# A Minibinder at the Strand Edge of a Hymenobacter DUF4625 Protein

A tyrosine in a loop, just past the end of a strand, was the landmark of this site on the DUF4625 domain-containing protein from Hymenobacter. An 88-residue minibinder surrounded it with helical side chains and paired with the strand leading up to it. All structures and binding outcomes described here were computed predictions, not measurements.

Target sequence: MKNPLLFLSLMLSCVACQKDDDASPKGVTIRVRNASPYAFESVLVNTNDGEQTYGALAMGQSTTYKSFTSAYRYAYVKVVTNGQTVEWQPIDYVGEKKLEDGKYTYVLNIEDLANRRISLQLEKN

Starting binder: SLSEILKFLRNLAQQYMEAAGDEEVWKERAKEMLDRIRELLKENGYKLLDEKISEDGLKAKLIYRKNNREITVFQEGRRIQLSSKEVQ

This is the structural model for those sequences.
């Protein structure tokens, strides 16, 4: 009755780093694309079952993929941009389902810091 | 702290999202969550600066302030989001 489960997470990490950046065998891998008119000095994403820091991210660019145990179409996001820390926490009760295993992009758009127009859009890859 | 408030809210929201229920249960959960947010912000020293709530109680914008940190709470239906920024 032992659970020797997460032995497989090792495969996921090593394979994901191997040259092609494709084909994680299990789980949810997510990258961030900066669709904002600001460069990000850092980006942190928390999906409630995992947390990843992606570091600096220029306008229009995407990060590498990182693994999460599970994720939803929305996530908590913390961004540092123009010397300001901006946090965004959706709280969504209706119809939320976990993402199927696969590769995804969180497309993050902080359209206007002053007006706090922030959106996150999920793309399946 | 704010990060502890947000961590607590994420865990509470997870529990609500895992519960199966009909439309009316989710509405009541959203109202409960908004009340919890108000309590947590007040307990952590945030003061309410502005509040606009629709007549049906399912759209809201609350603005809280502590020192130079401003928190805005948005509700639209069952969706509630918090954002924060430094305002000085």
């Amino acid at each position: 009755m032992k659970n020797p489960l997460l032995f497989l997470s090792l495969m996921l990490s090593c394979v994901a780093c191997q040259k092609d950046d494709d084909a994680s065998p299990k789980g949810v891998t997510i990258r961030v694309r900066n669709a904002s008119p600001y460069a990000f000095e850092s980006v942190l994403v928390n999906t409630n079952d995992g947390e990843q820091t992606y570091g600096a991210l220029a306008m229009g660019q995407s990060t590498t993929y990182k693994s999460f145990t599970s994720a939803y179409r929305y996530a908590y996001v913390k961004v540092v941009t123009n010397g300001q820390t901006v946090e965004w926490q959706p709280i969504d009760y209706v119809g939320e389902k976990k993402l199927e295993d696969g590769k995804y992009t969180y497309v993050l758009n902080i359209e206007d810091l002053a007006n706090r127009r922030i959106s996150l859009q999920l793309e399946k890859n | 702290s704010l990060s502890e408030i947000l961590k607590f809210l994420r865990n509470l929201a997870q529990q609500y999202m895992e519960a199966a229920g009909d439309e009316e249960v989710w509405k009541e959960r959203a109202k409960e969550m908004l009340d919890r947010i108000r309590e947590l912000l007040k307990e952590n020293g945030y003061k309410l600066l502005d509040e606009k709530i629709s007549e049906d109680g399912l759209k809201a914008k609350l603005i809280y302030r502590k020192n130079n940190r401003e928190i805005t709470v948005f509700q639209e239906g069952r969706r509630i989001q918090l954002s924060s920024k430094e305002v000085q």

In the binder's fourth strand, Ile80, Leu82 and Ser84 made backbone hydrogen bonds to target Ile91, Gln89 and Glu87, while the first two helices met the landmark, Tyr93. Each candidate carried replacements in the best design so far, called the template, and was compared with it.

## The ends of the pairing strand

The first candidate carried Arg78Met, in the loop before the fourth strand, where the arginine had rested on target Val94. Predicted binding held steady, and the template was unchanged. The methionine found no lasting partner, suggesting that the Val94 contact contributed little.

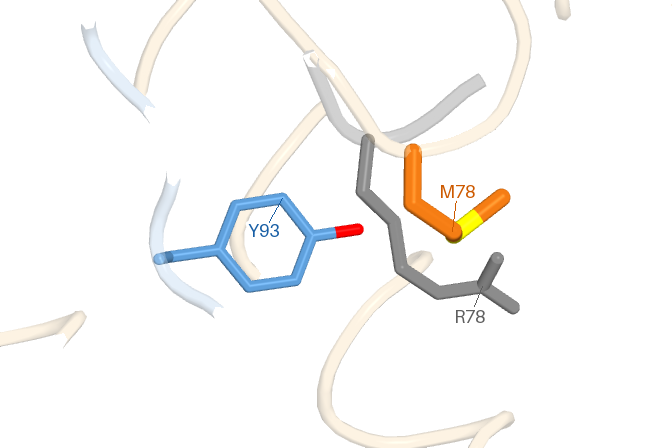
Arg78Met near target Tyr93, with the old binder laid onto the new pose, the old side chain gray, the new one orange and the target residue blue. These views use one predicted model apiece and draw its polar contacts as dashes; the discussion ignores those that don't recur across predictions.

At the strand's other end, Lys85Val replaced a lysine that lay against target Arg116, close to its positive charge. Predicted binding rose, and this candidate became the template. The valine nestled against target Val86, Leu113 and Arg116. It probably relieved charge repulsion while giving a largely nonpolar patch a branched side chain well suited to a strand.

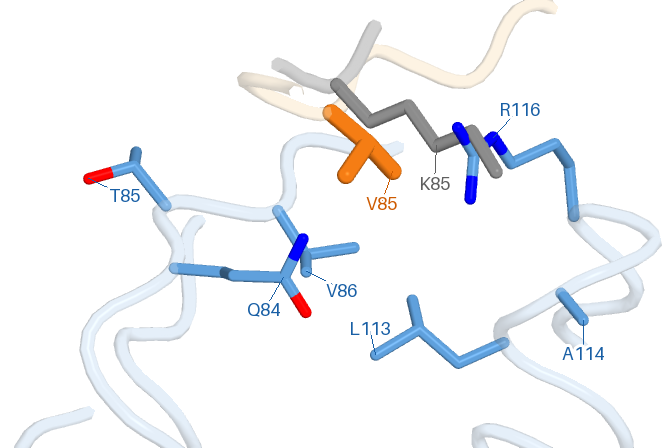
Lys85Val among target Val86, Leu113 and Arg116.

## The strand and its flanks

Trp26Asn/Ile80Asn changed a second-helix tryptophan that grazed target Asp92 and an isoleucine that met target Ile91 through both packing and backbone pairing. Once these were introduced, the design became a far weaker binder in the prediction and was discarded. No reliable pose emerged. Losing large nonpolar side chains may have damaged the fold as well as the interface.

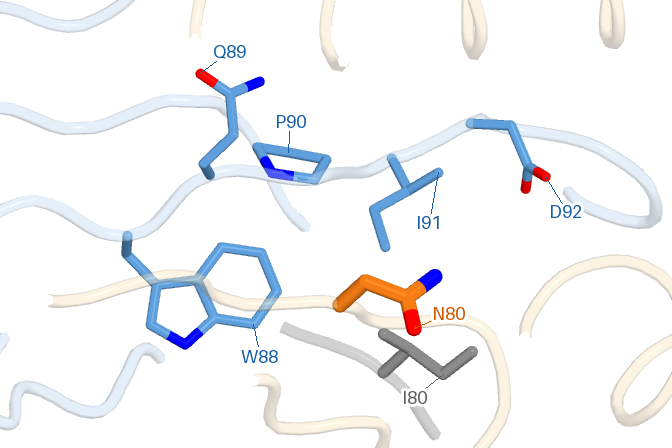
Ile80Asn beside the target strand from Trp88 to Asp92.

Ser84Trp enlarged a residue whose backbone paired with target Glu87. According to the model, it decreased binding, so serine stayed. The tryptophan kept the pairing and added contacts with target Tyr76, Glu87 and Gln89, but binder Leu6 lost Tyr76 and binder Arg69 lost its salt bridge to Glu87. The ring apparently competed with its own neighbors for that surface.

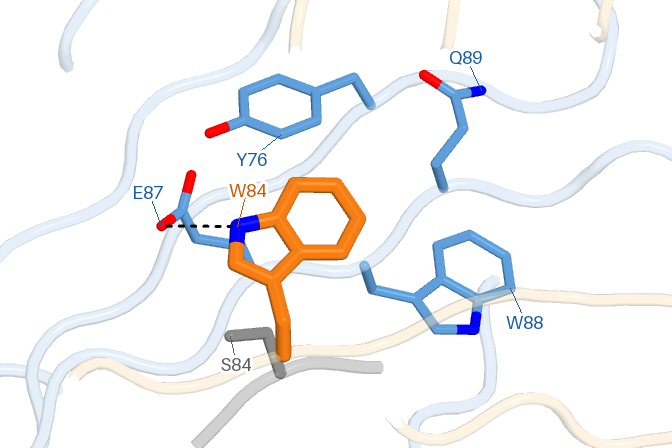
Ser84Trp with target Tyr76, Glu87, Trp88 and Gln89.

Glu70Gln/Val85Lys neutralized a third-strand glutamate salt-bridged to target Arg116 and restored lysine where valine had touched Val86, Leu113 and Arg116. Predicted binding deteriorated sharply, and the template stood. The binder could not be placed with confidence. Given the earlier result at position 85, a more positive surface facing Arg116 was a likely cause.

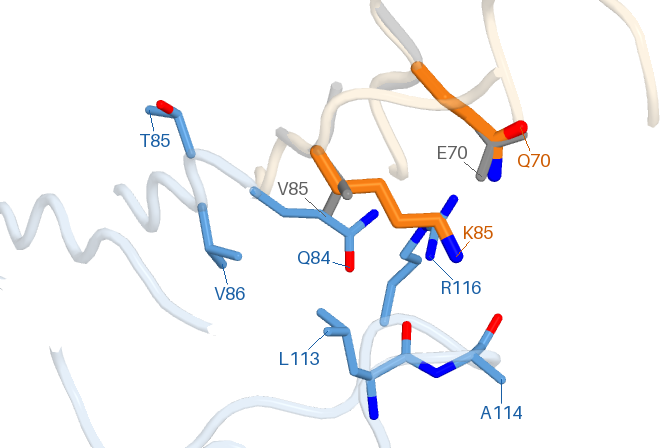
Glu70Gln/Val85Lys laid onto the earlier design's pose, near target Val86, Leu113 and Arg116.

Lys7Leu/Gln81Leu altered a first-helix lysine with no regular target partner and a strand glutamine hydrogen-bonded to target Trp88 and the backbone of Ile118. Modelled binding dropped, and the pair was set aside. Leu7 remained out of contact, while Leu81 lay on Trp88 and Pro90. Its nonpolar contact may have been poor compensation for the hydrogen bonds.

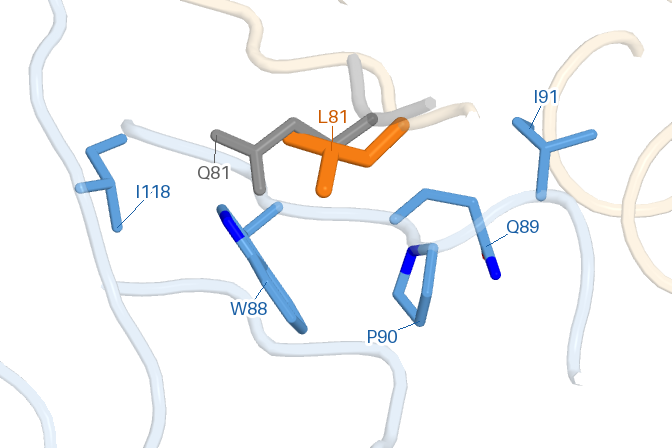
Gln81Leu near target Trp88, Pro90 and Ile118.

Arg10Glu/Leu82Arg changed a first-helix arginine hydrogen-bonded to target Asn48 and a leucine that paired with target Gln89 and leaned on Ile91. With both in place, the design was predicted to bind much more weakly and was not kept. There was no trustworthy pose to interpret, although a charge beside nonpolar Ile91 could have been costly, as could the charge reversal at position 10.

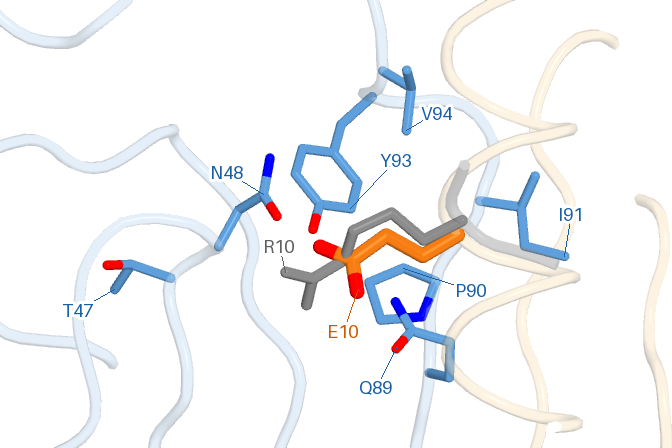
Arg10Glu laid onto the earlier design's pose, near target Asn48, Gln89 and Ile91.

## The surface around target Tyr76 and Glu87

Leu6Trp/Ala20Gly replaced a first-helix leucine lying on target Tyr76 and Gln89, along with a loop alanine that had no steady contact. In the model, the pair increased binding, and both entered the template. Trp6 kept the leucine's partners and also reached Glu87, with a hydrogen bond. A broad indole with an NH donor plausibly suited this mixed aromatic and polar surface, though a contribution from Gly20 could not be excluded.

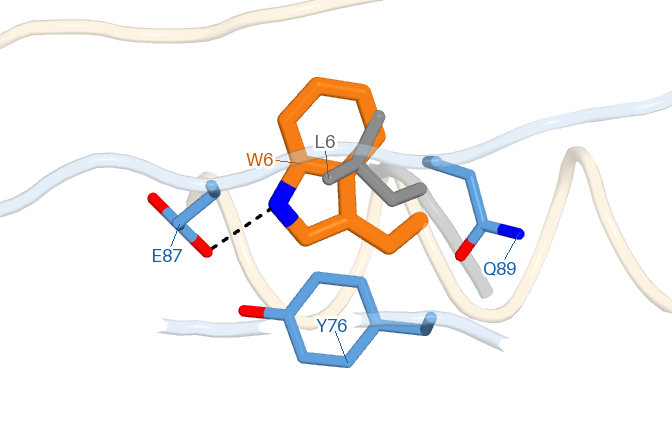
Leu6Trp against target Tyr76, Glu87 and Gln89.

Trp6His/Ser84Tyr shrank that ring and enlarged the serine paired with target Glu87. Computed binding deteriorated greatly, and neither was retained. His6 still touched Tyr76 and hydrogen-bonded to Glu87 but no longer covered Gln89, and Tyr84 lost the backbone pairing. A hydrogen bond from position 6 was apparently insufficient, and bulk at 84 again accompanied a loss.

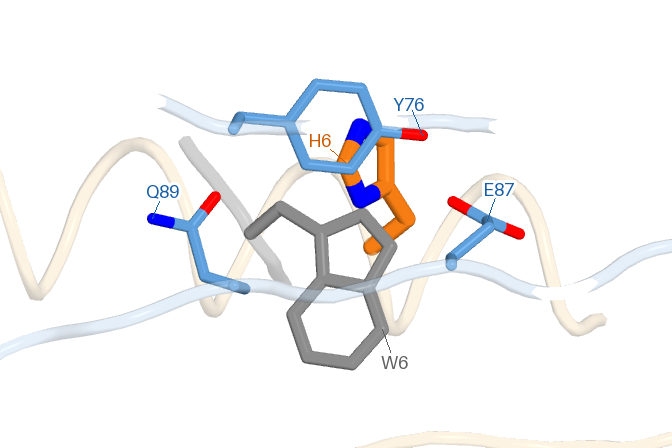
Trp6His with target Tyr76, Glu87 and Gln89.

Trp6Phe/Met33Arg changed the same tryptophan and a second-helix methionine resting on target Ile91. Predicted binding dropped steeply, leaving the template in place. Phe6 reached Tyr76, Glu87 and Gln89 but could not donate the hydrogen bond, and Arg33 only brushed Ile91. Either the missing bond or a charge in nonpolar surroundings could have been responsible.

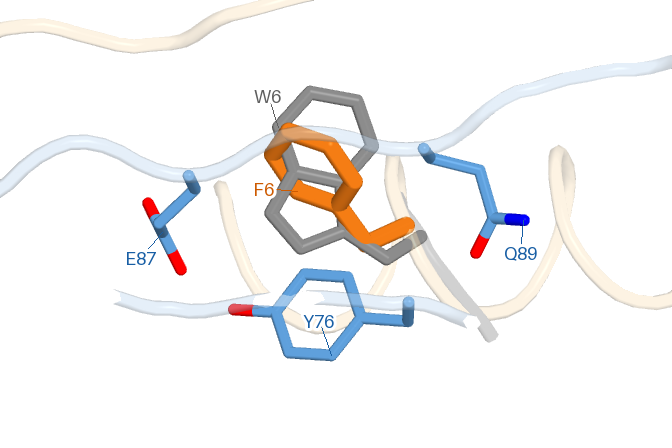
Trp6Phe beside target Tyr76, Glu87 and Gln89.

Leu82Tyr/Ser84Arg replaced the residues paired with target Gln89 and Glu87. Once these were introduced, the design became a far weaker predicted binder and was dropped. Tyr82 lost its backbone bond, while Arg84 paired with target Thr85 and formed a salt bridge to Glu87, which binder Trp6 no longer touched. The larger side chains seemed to have pushed the strand out of register.

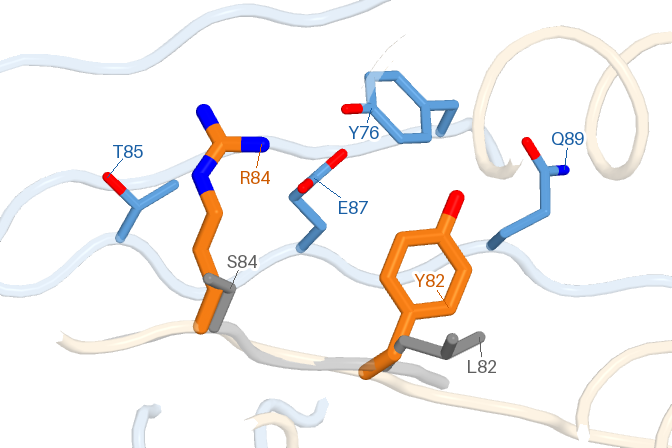
Leu82Tyr/Ser84Arg near target Tyr76, Thr85, Glu87 and Gln89, with the old binder laid onto the new pose.

## The margins of the interface

Val87Lys changed a residue near the binder's C terminus that had no consistent target contact. According to the model, binding was essentially unaffected, and valine stayed. Both Lys87 and binder Val85 now touched target Gln84, but such peripheral contact appeared to add little.

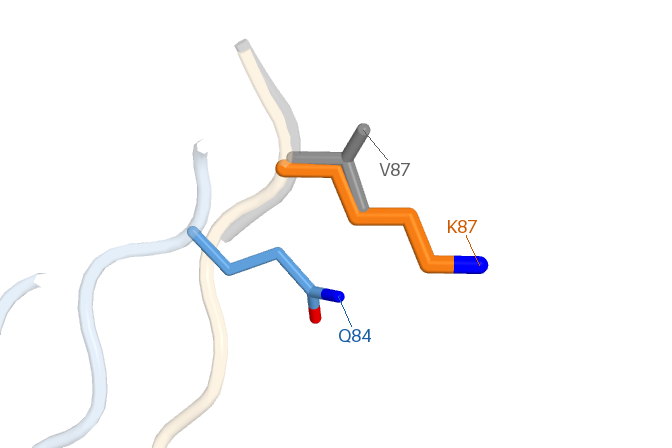
Val87Lys beside target Gln84.

Trp6Leu/Arg78Lys removed the indole from target Tyr76, Glu87 and Gln89 and exchanged a loop arginine that sat near target Arg73. Predicted binding deteriorated, and the template was kept. Leu6 held Tyr76 and Gln89 but missed Glu87, while Lys78 met target Val94. Since position 78 had tolerated methionine, losing the tryptophan was the likelier cause.

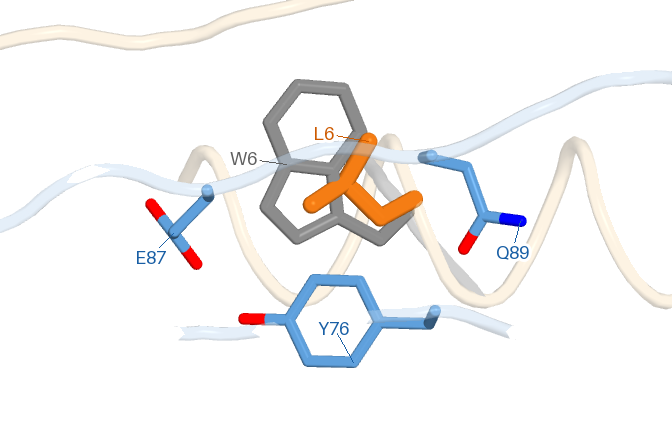
Trp6Leu with target Tyr76, Glu87 and Gln89.

Arg79Trp/Glu86Leu replaced a strand arginine, salt-bridged to target Asp92 but near Arg73, and a glutamate whose backbone paired with target Thr85. Modelled binding stayed about level, and neither was adopted. The pose shifted, with Trp79 on target Trp88 and Leu86 out of contact. Binder Arg29 took over the salt bridge to Asp92, so gains may have offset losses.

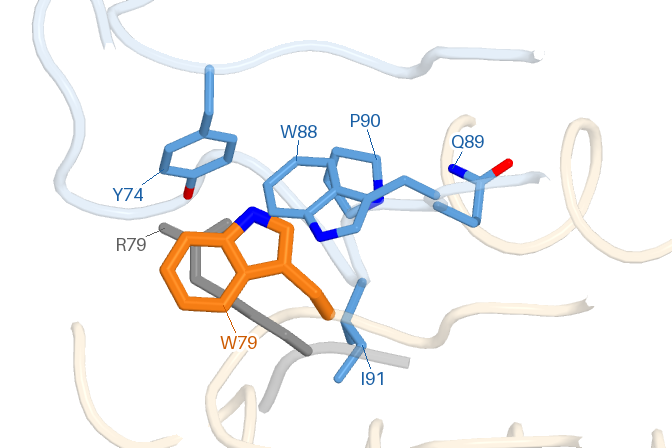
Arg79Trp near target Tyr74, Trp88 and Pro90, with the old binder laid onto the new pose.

## The helices over target Ile91 and Tyr93

Arg10Gln/Leu82Gln changed an arginine now hydrogen-bonded to target Gln89 and the leucine lying against Ile91. With these introduced, the design was expected to bind far more weakly and was rejected. Gln10 only skimmed the target, Gln82 kept its backbone pairing but left Ile91, and binder Trp6 lost Tyr76 and Glu87. The results suggested a preference for leucine at 82, although it was never replaced alone.

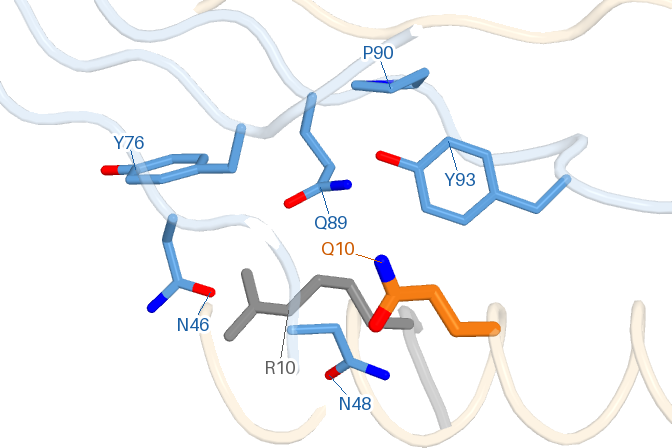
Arg10Gln near target Asn48, Gln89, Pro90 and Tyr93.

Leu2Ile/Ala13Ile altered the first helix, where the leucine grazed target Glu87 and the alanine touched Ile91 and Val94. The model indicated increased binding, and both were carried forward. Ile2 remained marginal, whereas Ile13 lay against Ile91 and Tyr93, and binder Arg10, Tyr16 and Met17 gained contacts. Fuller nonpolar packing at position 13 was a plausible explanation, though it was not tested separately.

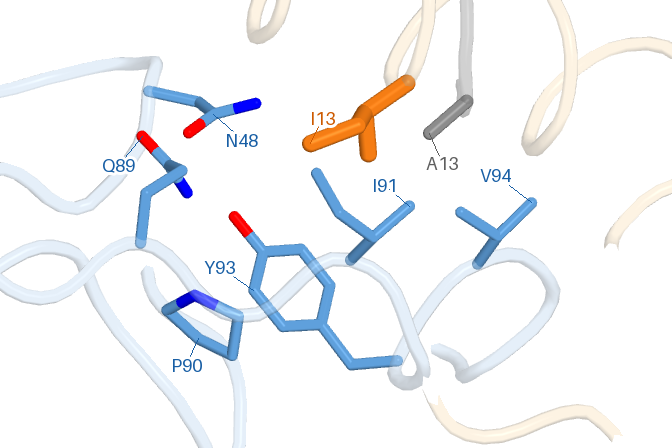
Ala13Ile among target Ile91, Tyr93 and Val94.

Met17Gln/Met33Phe replaced one methionine touching target Tyr72, Tyr93 and Val94 and another touching Ile91. Predicted binding improved, and the pair joined the template. Gln17 lay against target Tyr72 and Glu96, and Phe33 against Tyr93. Binder Trp6 also reached Trp88, although Arg10 lost Asn46 and Gln89. A polar side chain near Glu96 and an aromatic partner for Tyr93 may each have helped.

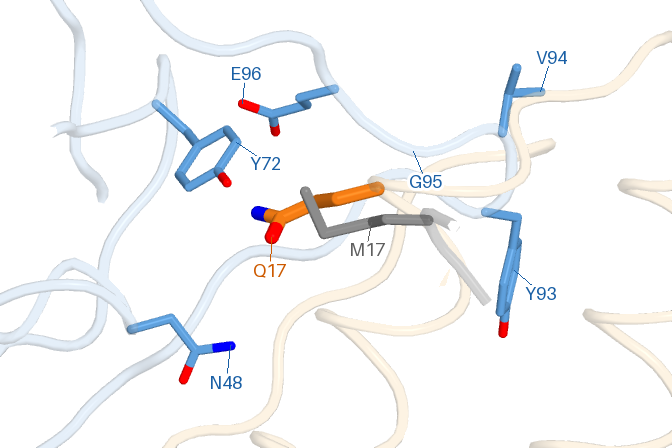
Met17Gln near target Tyr72, Tyr93, Val94 and Glu96.

## The interface as a whole

The best design combined Leu2Ile/Leu6Trp/Ala13Ile/Met17Gln/Ala20Gly/Met33Phe/Lys85Val. It was predicted to bind far better than the starting design, with a confidently modelled interface.

Final binder: SISEIWKFLRNLIQQYQEAGGDEEVWKERAKEFLDRIRELLKENGYKLLDEKISEDGLKAKLIYRKNNREITVFQEGRRIQLSSVEVQ

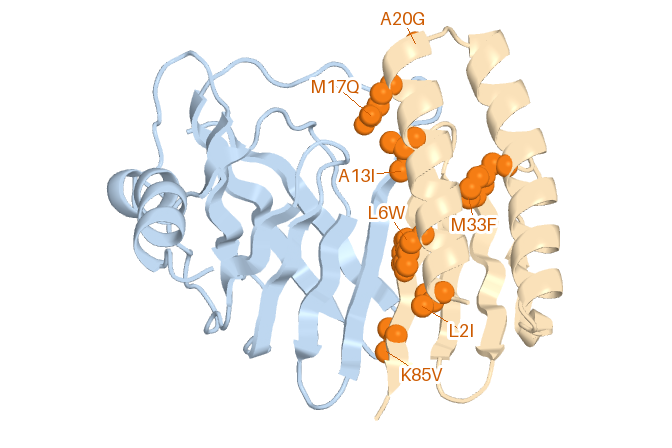
The whole final complex, with the target pale blue, the binder pale orange and side chains that differ from the start as orange spheres.

The predictions favored a binder strand held in register, with positions 80, 82, 84 and 86 paired to the backbones of target Ile91, Gln89, Glu87 and Thr85. Along it they favored aliphatic residues at 80 and 82, a hydrogen-bonding glutamine at 81, a small serine at 84 and valine at 85, with Glu70 nearby to complement target Arg116. On the helices they favored tryptophan at 6 over target Tyr76 and Glu87, arginine at 10 by Asn48, substantial nonpolar side chains at 13 and 33 around Ile91 and Tyr93, and glutamine at 17 toward Glu96. Only the preferences at 84 and 85 rested on single replacements, and the rest were inferred from pairs.

The predictions disfavored bulk at 84, positive charge facing target Arg116, and combinations that put polar or charged side chains at 33, 80 or 82. The replacements tried at binder positions 78, 79, 86 and 87 offered no evident gain. Added contact tended to be favored when it preserved the strand pairing and left room for the residue at position 6.